# Nanobody substitutions against an ATP synthase delta/epsilon subunit

The target is the ATP synthase delta/epsilon subunit, beta-sandwich domain protein, from Gleimia.

Target sequence: MKTANMLQVEVVTRKAQLWSGNATSVVVPAADGDLGILPKREPILAVLRAGTIRLDSESEGRLEFQVTGGFVSVDADFVTVVAEDGHML

Starting nanobody, numbered sequentially along the chain: DVQLVESGGGLVQPGGSLRLSCAASGDSISGYVVGWYRQAPGKQRELVATILPDGISAYADSVKGRFTISRDNAKNTVYLQMNSLRPEDTAVYYCNALKVLSRGRILDYWGQGTLVTVSS

Predicted complex (target, then binder):
Amino acid sequence: MKTANMLQVEVVTRKAQLWSGNATSVVVPAADGDLGILPKREPILAVLRAGTIRLDSESEGRLEFQVTGGFVSVDADFVTVVAEDGHML
Amino acid sequence: DVQLVESGGGLVQPGGSLRLSCAASGDSISGYVVGWYRQAPGKQRELVATILPDGISAYADSVKGRFTISRDNAKNTVYLQMNSLRPEDTAVYYCNALKVLSRGRILDYWGQGTLVTVSS
């Protein structure tokens, strides 16, 4: 029961980490539309437009972050969002 | 520390091509995410193209199909091939090398920029 598939997520700006933790899903504002990220997906890299990142955290419920752009990298259930600027809502 | 030097900018006619180079020294950039950014006068800097250590790349919509990012680890260099250039591509282009470390710390290095002017 404790081996549930989870993403390990970091949401950072160039100045500071906004959040780090485990999540069951992340949705990011990719340039061509919102991109949903679940565990066990293939590696991906996407450029982000300004918009809202949403994630379902393991222990803090649904969290949202406003960002001005950046990119997301996904590999082996690690999700790294690097925003040009942003804040947690 | 990583030092980045861009080159290859210049004046080009619309429809033309340029190849930008970002030469790194001081340390290998093979483990870094490398990106090309551009900043036109009076505008915010924007990410144009980015490439992971393993070669996976992504592009802003405004340049998809026209620009190609690549890396040559033997030369510690990243390139941006820019084809079908338009006046709106006029900007200073910056190379960025970035690595996210534990606890969200970032190594974040920038070059000085190279000017691209697309004008008839």
């Amino acid at each position: 029961m404790k081996t549930a598939n989870m993403l390990q997520v970091e949401v950072v700006t160039r100045k500071a980490q906004l959040w780090s933790g485990n999540a069951t899903s992340v949705v990011v504002p990719a340039a061509d539309g919102d991109l949903g990220i679940l565990p066990k997906r293939e590696p991906i890299l996407a450029v982000l437009r300004a918009g809202t990142i949403r994630l379902d955290s393991e222990s803090e419920g649904r969290l949202e972050f406003q960002v001005t752009g950046g990119f997301v990298s996904v590999d082996a259930d690690f999700v790294t969002v690097v925003a040009e600027d942003g804040h947690m809502l | 520390d990583v030092q980045l030097v861009e080159s290859g900018g210049g004046l080009v006619q619309p429809g033309g091509s340029l190849r930008l180079s970002c030469a790194a020294s001081g340390d290998s950039i093979s483990g870094y995410v490398v990106g090309w950014y551009r900043q036109a006068p009076g505008k915010q800097r924007e990410l144009v193209a980015t490439i992971l250590p393993d070669g996976i790349s992504a592009y802003a919509d405004s340049v998809k199909g026209r620009f190609t990012i690549s890396r040559d680890n033997a030369k510690n260099t990243v390139y941006l091939q820019m084809n079908s250039l338009r006046p709106e591509d006029t900007a200073v282009y910056y190379c960025n090398a970035l690595k996210v470390l534990s606890r969200g710390r970032i190594l974040d290095y920038w070059g000085q920029g190279t000017l691209v002017t697309v004008s008839s």

All structures and binding outcomes here are computed predictions rather than measurements.

## L52F

L52F, in CDR2, is predicted to disfavor binding. The binder's Leu52 rests against target Leu45, and Phe52 extends to Ala46, Val47 and Phe71 as well. However, binder Leu47 loses target Val47, and binder Thr50 and Ala58 lose Leu45, suggesting that the ring crowds its neighbors off this hydrophobic patch.

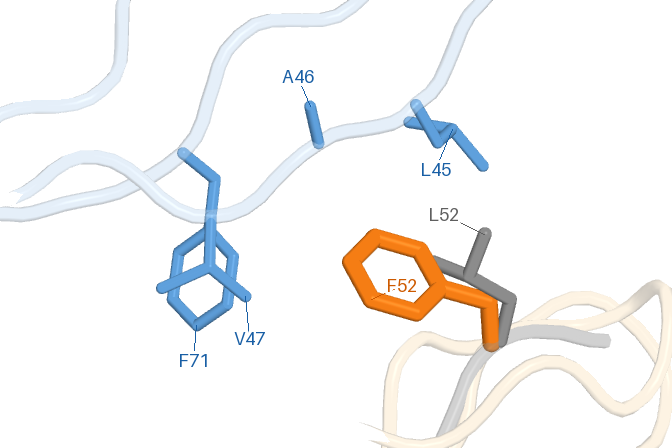
L52F near target Leu45, Ala46, Val47 and Phe71, with the old binder laid onto the new pose (old side chain gray, new orange, target residues blue). Only one of the repeated predictions is pictured each time, with dashes for its possible hydrogen bonds; a bond that most other predictions lack is treated as absent in the text.

## R103Y and D108W

For R103Y with D108W, both in CDR3, the predicted verdict is a large loss. Binder position 103 gives up only a faint contact with target Gln17. Trp108 lies against target Arg14, Val82 and Glu84 but cannot keep Asp108's salt bridge to Arg14, and binder Tyr37 and Asn96 lose their hydrogen bonds to that arginine. Disruption of this polar network is the likelier cause.

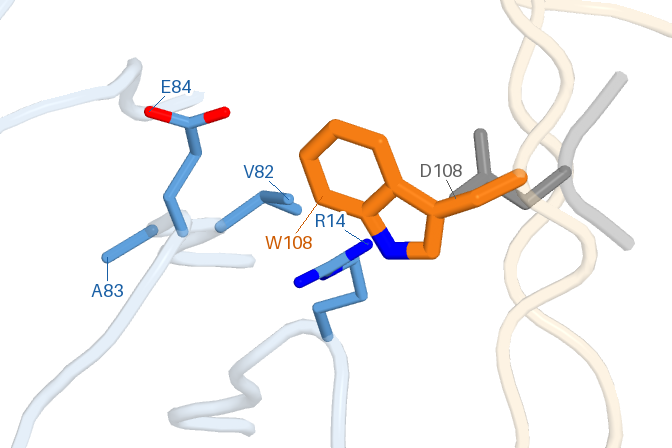
D108W near target Arg14, Val82, Ala83 and Glu84.

## A58G and G104N

After A58G and G104N, the binder is expected to hold the target more loosely than the running best does. In CDR2, Gly58 gives up Ala58's packing against target Leu45 and Ala46. In CDR3, Asn104 forms a hydrogen bond to target Gln17, which Gly104 only grazes. The new bond does not rescue the pair, and neither substitution can be singled out.

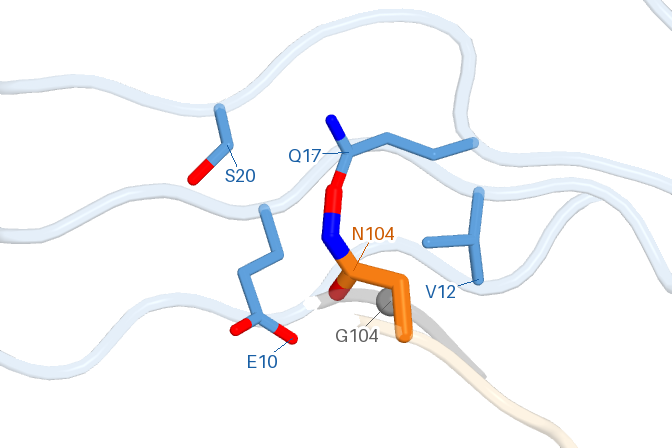
G104N near target Glu10, Val12, Gln17 and Ser20.

## G104N and I106D

Relative to the running best, G104N with I106D greatly weakens the predicted association. This time the binder's Asn104 finds no stable partner. In CDR3, Asp106 forfeits Ile106's packing against target Arg14 and brings a negative charge close to target Glu10, a plausible source of repulsion.

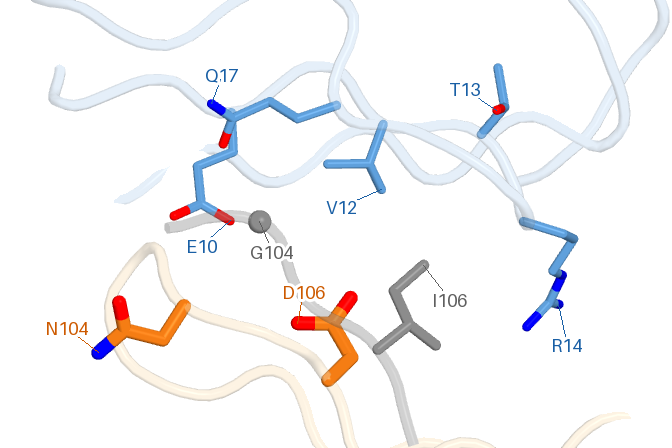
I106D and G104N near target Glu10, Val12, Thr13, Arg14 and Gln17.

## N96K

N96K, in CDR3, is predicted to disfavor binding strongly. The binder's Asn96 hydrogen-bonds to target Arg14, whereas the lysine candidate yields no reliable model of the complex. A longer, positively charged side chain is probably a poor neighbor for the arginine.

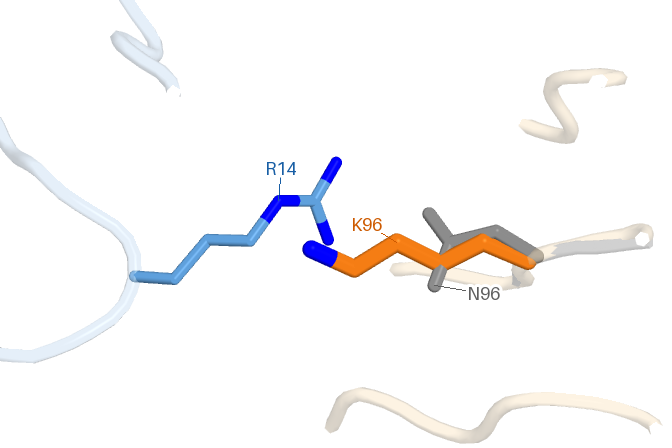
N96K near target Arg14, with the variant laid onto the earlier design's pose.

## N96Q

The computed verdict on N96Q is a large loss, again without a dependable binding pose. Glutamine retains the amide with which binder Asn96 engages target Arg14 but adds a methylene group. Charge alone therefore cannot explain both results at this position, and side-chain length appears to matter.

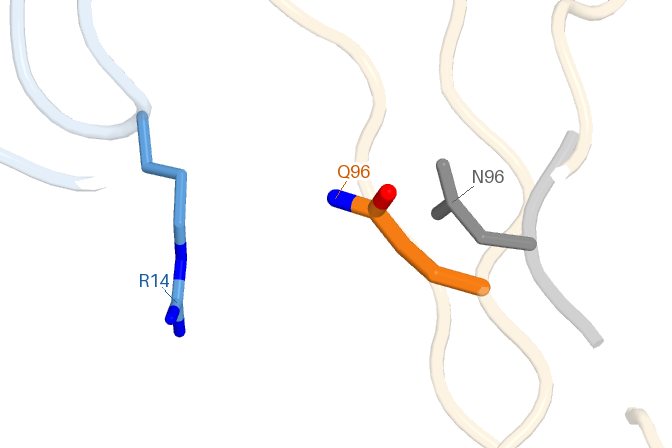
N96Q near target Arg14.

## T50A and D54N

With T50A and D54N, both in CDR2, the binder is predicted to hold the target more tightly than the running best does. Ala50 makes lighter contact with target Leu45 than Thr50 did, while binder Ile56 gains packing against target Pro43. Asn54 just reaches target Asp75, where Asp54 had no stable contact. Removing a negative charge near that aspartate may help, although the two effects are not separated. Both substitutions enter the running best.

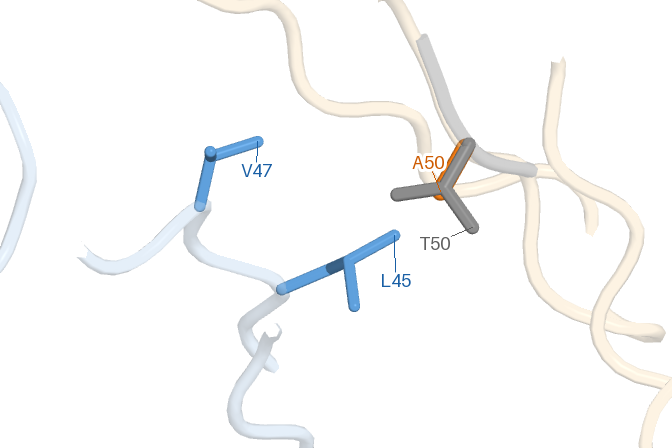
T50A near target Leu45 and Val47.

## A58G

A58G alone strengthens the modelled association relative to the running best and is carried forward. Binder position 58 gives up its packing against target Leu45 and Ala46, but binder Ala50 now settles onto Leu45 and Ile56 onto target Ile44. Removing the methyl group may let CDR2 seat more closely. The earlier loss with A58G could reflect either the accompanying G104N or the different CDR2 background.

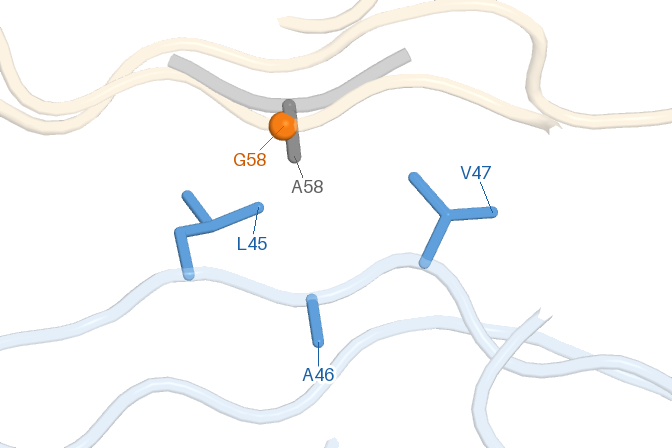
A58G near target Leu45, Ala46 and Val47.

## V100I and D108L

V100I with D108L, both in CDR3, is predicted to disfavor binding strongly, and the candidate cannot be placed reliably on the target. In the running best, Val100 skims target Glu10, Thr80 and Val82, while Asp108 forms a salt bridge with target Arg14. Leucine cannot supply that charge, though the added bulk of isoleucine may also contribute.

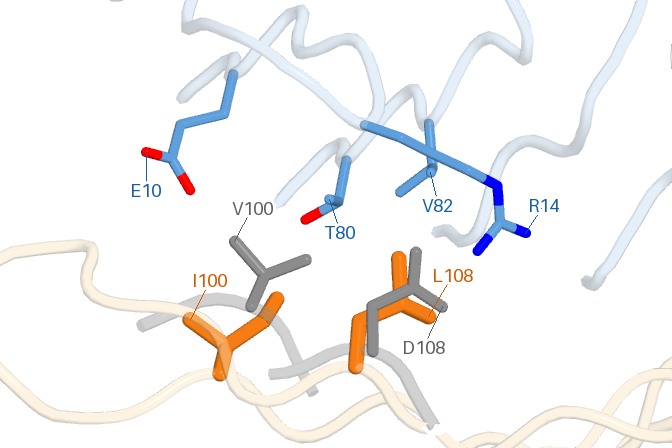
V100I and D108L near target Glu10, Arg14, Thr80 and Val82, with the variant laid onto the earlier design's pose.

## S57T

For S57T, in CDR2, the predicted verdict is neutral. Serine and threonine both only brush target Leu45, so the extra methyl group seems to have little to engage. The running best keeps Ser57.

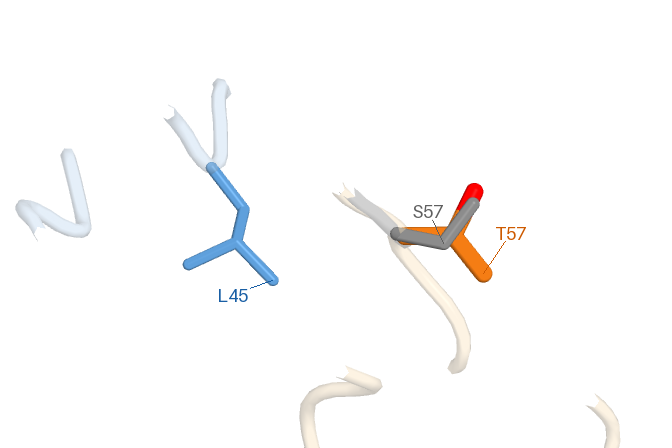
S57T near target Leu45.

## Y59K and D108E

After Y59K and D108E, the binder is expected to hold the target about as tightly as the running best does. In CDR2, Lys59 stays as marginal to target Val47 as Tyr59 was. Glu108 preserves the salt bridge to target Arg14, which may be why the pair is tolerated, although binder Asn96 loses its hydrogen bond to Arg14 and binder Ile56 loses target Leu45. Neither substitution is kept.

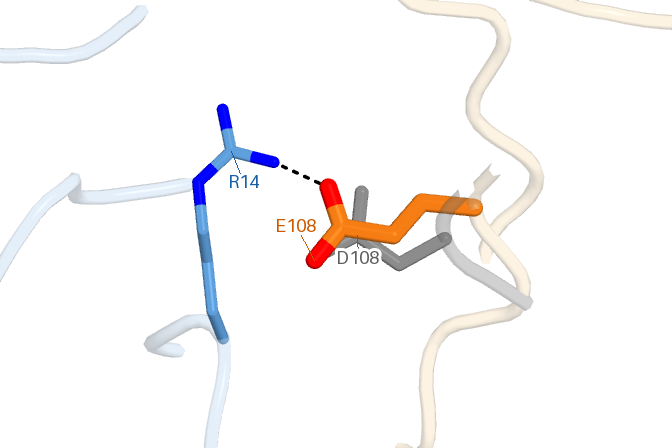
D108E near target Arg14.

## L52Y and D108W

Relative to the running best, L52Y with D108W greatly weakens the predicted association and leaves no trustworthy pose. Binder Leu52, which lies against target Leu45 and Ser73, becomes a bulky ring, and the binder's salt bridge from Asp108 to target Arg14 is removed. Both changes echo earlier losses, so either may be responsible.

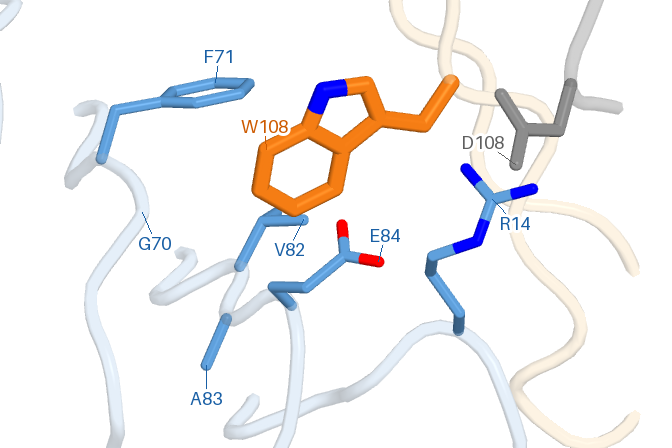
D108W near target Arg14, Gly70, Phe71, Val82, Ala83 and Glu84.

## V100A

V100A is predicted to disfavor binding strongly. The binder's Val100 touches target Glu10, Thr80 and Val82 only lightly, and Ala100 makes no lasting contact. In CDR2, Leu52 also loses target Ser73 and Ile56 loses target Leu45. Such light contacts do not readily explain so large an effect, and valine may instead help position the binder as a whole.

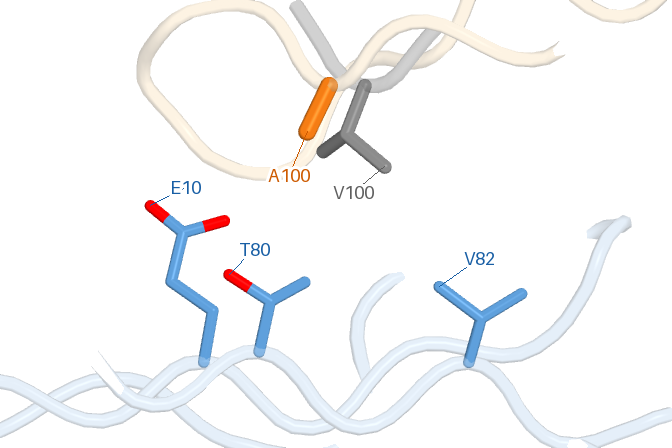
V100A near target Glu10, Thr80 and Val82.

## G58A and D108E

The computed verdict on G58A with D108E is a loss. Binder Ala58 regains target Leu45 and Ala46, but binder Ala50 loses Leu45 and Ile56 loses target Ile44, undoing the contacts that came with glycine. Glu108 keeps the salt bridge to target Arg14, while binder Asn96 again loses its hydrogen bond. Since D108E was tolerated alongside Y59K, the restored methyl group is the likelier cause.

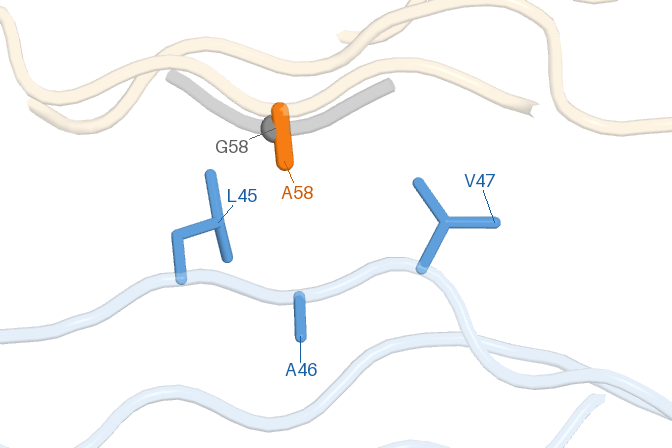
G58A near target Leu45, Ala46 and Val47.

## G104K

With G104K, the binder is predicted to hold the target more loosely than the running best does. Gly104 grazes target Glu10, Val12 and Gln17, but Lys104 makes no stable contact, even with the oppositely charged Glu10. Binder Ile56 also loses target Leu45. Glycine may permit a CDR3 conformation that other residues resist.

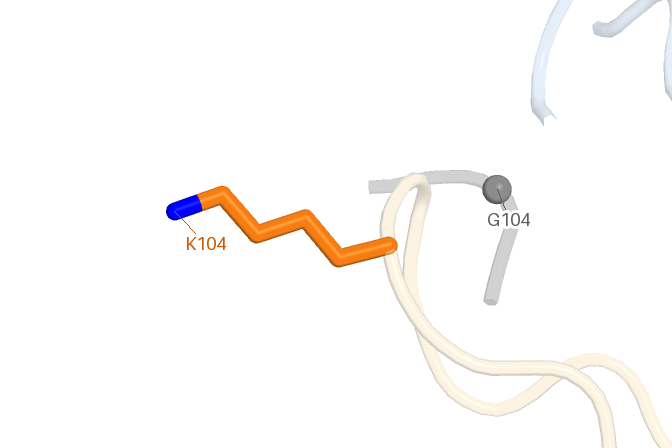
G104K, with the old binder laid onto the new pose and no target residue close enough to be drawn.

## L52A and I106V

L52A with I106V strengthens the predicted association relative to the running best. Binder Ala52 trades Leu52's packing against target Leu45 and Ser73 for a light touch on Leu45. Val106 keeps target Arg14 and adds Val12, and binder Val100 now packs against target Thr80, although binder Tyr37 loses its hydrogen bond to target Glu84. Smaller side chains may let CDR3 settle closer, but neither substitution is isolated. Both are carried forward.

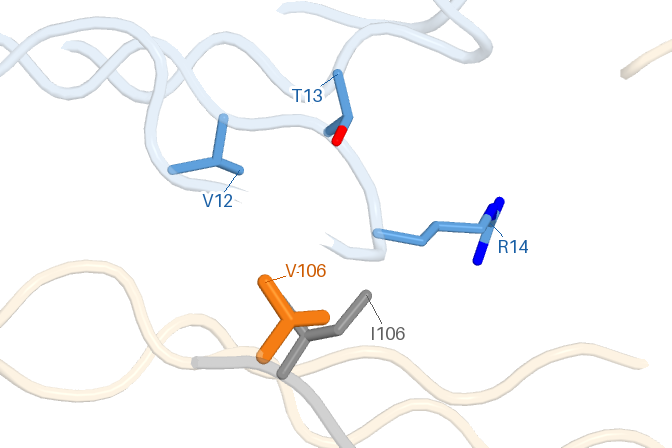
I106V near target Val12, Thr13 and Arg14.

## V100L and V106F

V100L with V106F is predicted to disfavor binding. Binder Leu100 retains target Thr80 and Phe106 lies against target Thr13 and Arg14, but both positions lose target Val12. Binder Tyr37 recovers its hydrogen bond to target Glu84, while binder Leu98 loses Arg14. The larger pair appears to fit this surface less well than the valines.

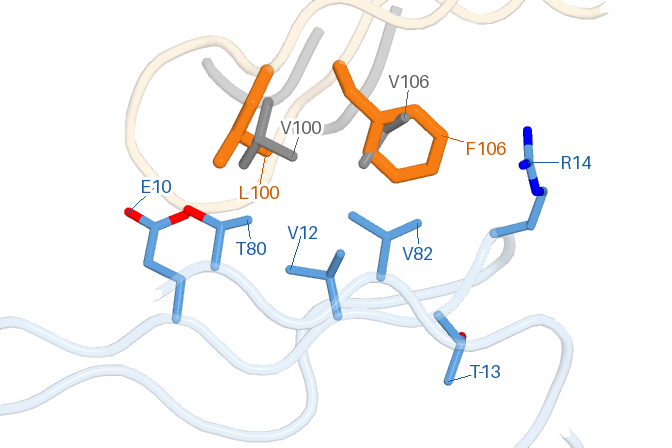
V106F and V100L near target Glu10, Val12, Thr13, Arg14, Thr80 and Val82.

## G104Y and V106D

For G104Y with V106D, the predicted verdict is a large loss. Neither new side chain engages the target consistently. Val106's packing against target Val12 and Arg14 disappears, as does binder Leu98's against Arg14, though binder Val33 gains target Leu45. As with the earlier aspartate at position 106, replacing a hydrophobic residue with a charge is a plausible cause, but both candidates also replace Gly104.

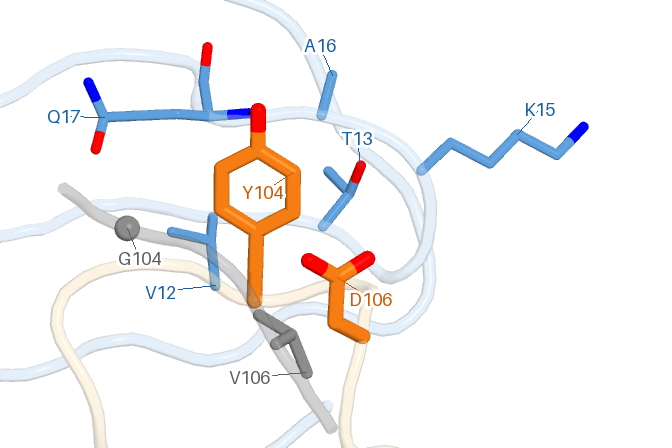
G104Y and V106D near target Val12, Thr13, Lys15, Ala16 and Gln17, with the old binder laid onto the new pose.

## Final design

The best design overall carries T50A, L52A, D54N, A58G and I106V. It is predicted to bind far better than the starting nanobody, and its interface is modelled with confidence.

Final sequence: DVQLVESGGGLVQPGGSLRLSCAASGDSISGYVVGWYRQAPGKQRELVAAIAPNGISGYADSVKGRFTISRDNAKNTVYLQMNSLRPEDTAVYYCNALKVLSRGRVLDYWGQGTLVTVSS

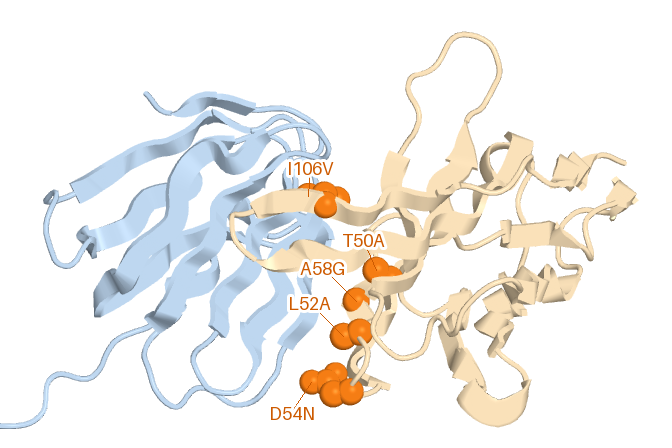
The whole final complex, with the target pale blue, the binder pale orange and side chains that differ from the start as orange spheres.

## What the predictions favor

The predictions favor a binder that surrounds target Arg14 with hydrogen bonds from Tyr37 and Asn96, a salt bridge from Asp108, and packing from Leu98, Val106 and Trp110. Position 96 prefers asparagine to longer side chains. Position 108 appears to need a negative charge, with glutamate offering no evident advantage.

Beside the arginine, target Val12, Thr80 and Val82 suit compact hydrophobic residues in CDR3, namely Leu98 and valines at 100 and 106, with glycine retained at 104. On the hydrophobic patch formed by target Ile44, Leu45, Val47 and Phe71, the models favor packing by binder Val33, Leu47, Ala50 and Ile56, with small residues at 52 and 58. At the edges, binder Asn54 hydrogen-bonds to target Asp75, and framework Arg45 and Lys64 form salt bridges with target Glu84 and Asp32, respectively.

The predictions argue against aromatic rings at binder position 52, nonpolar residues at 108, aspartate at 106, and replacement of Asn96, Val100 or Gly104, although several of these changes were tested only in pairs. Overall, they favor an intact Arg14 network and close-fitting small side chains over added bulk.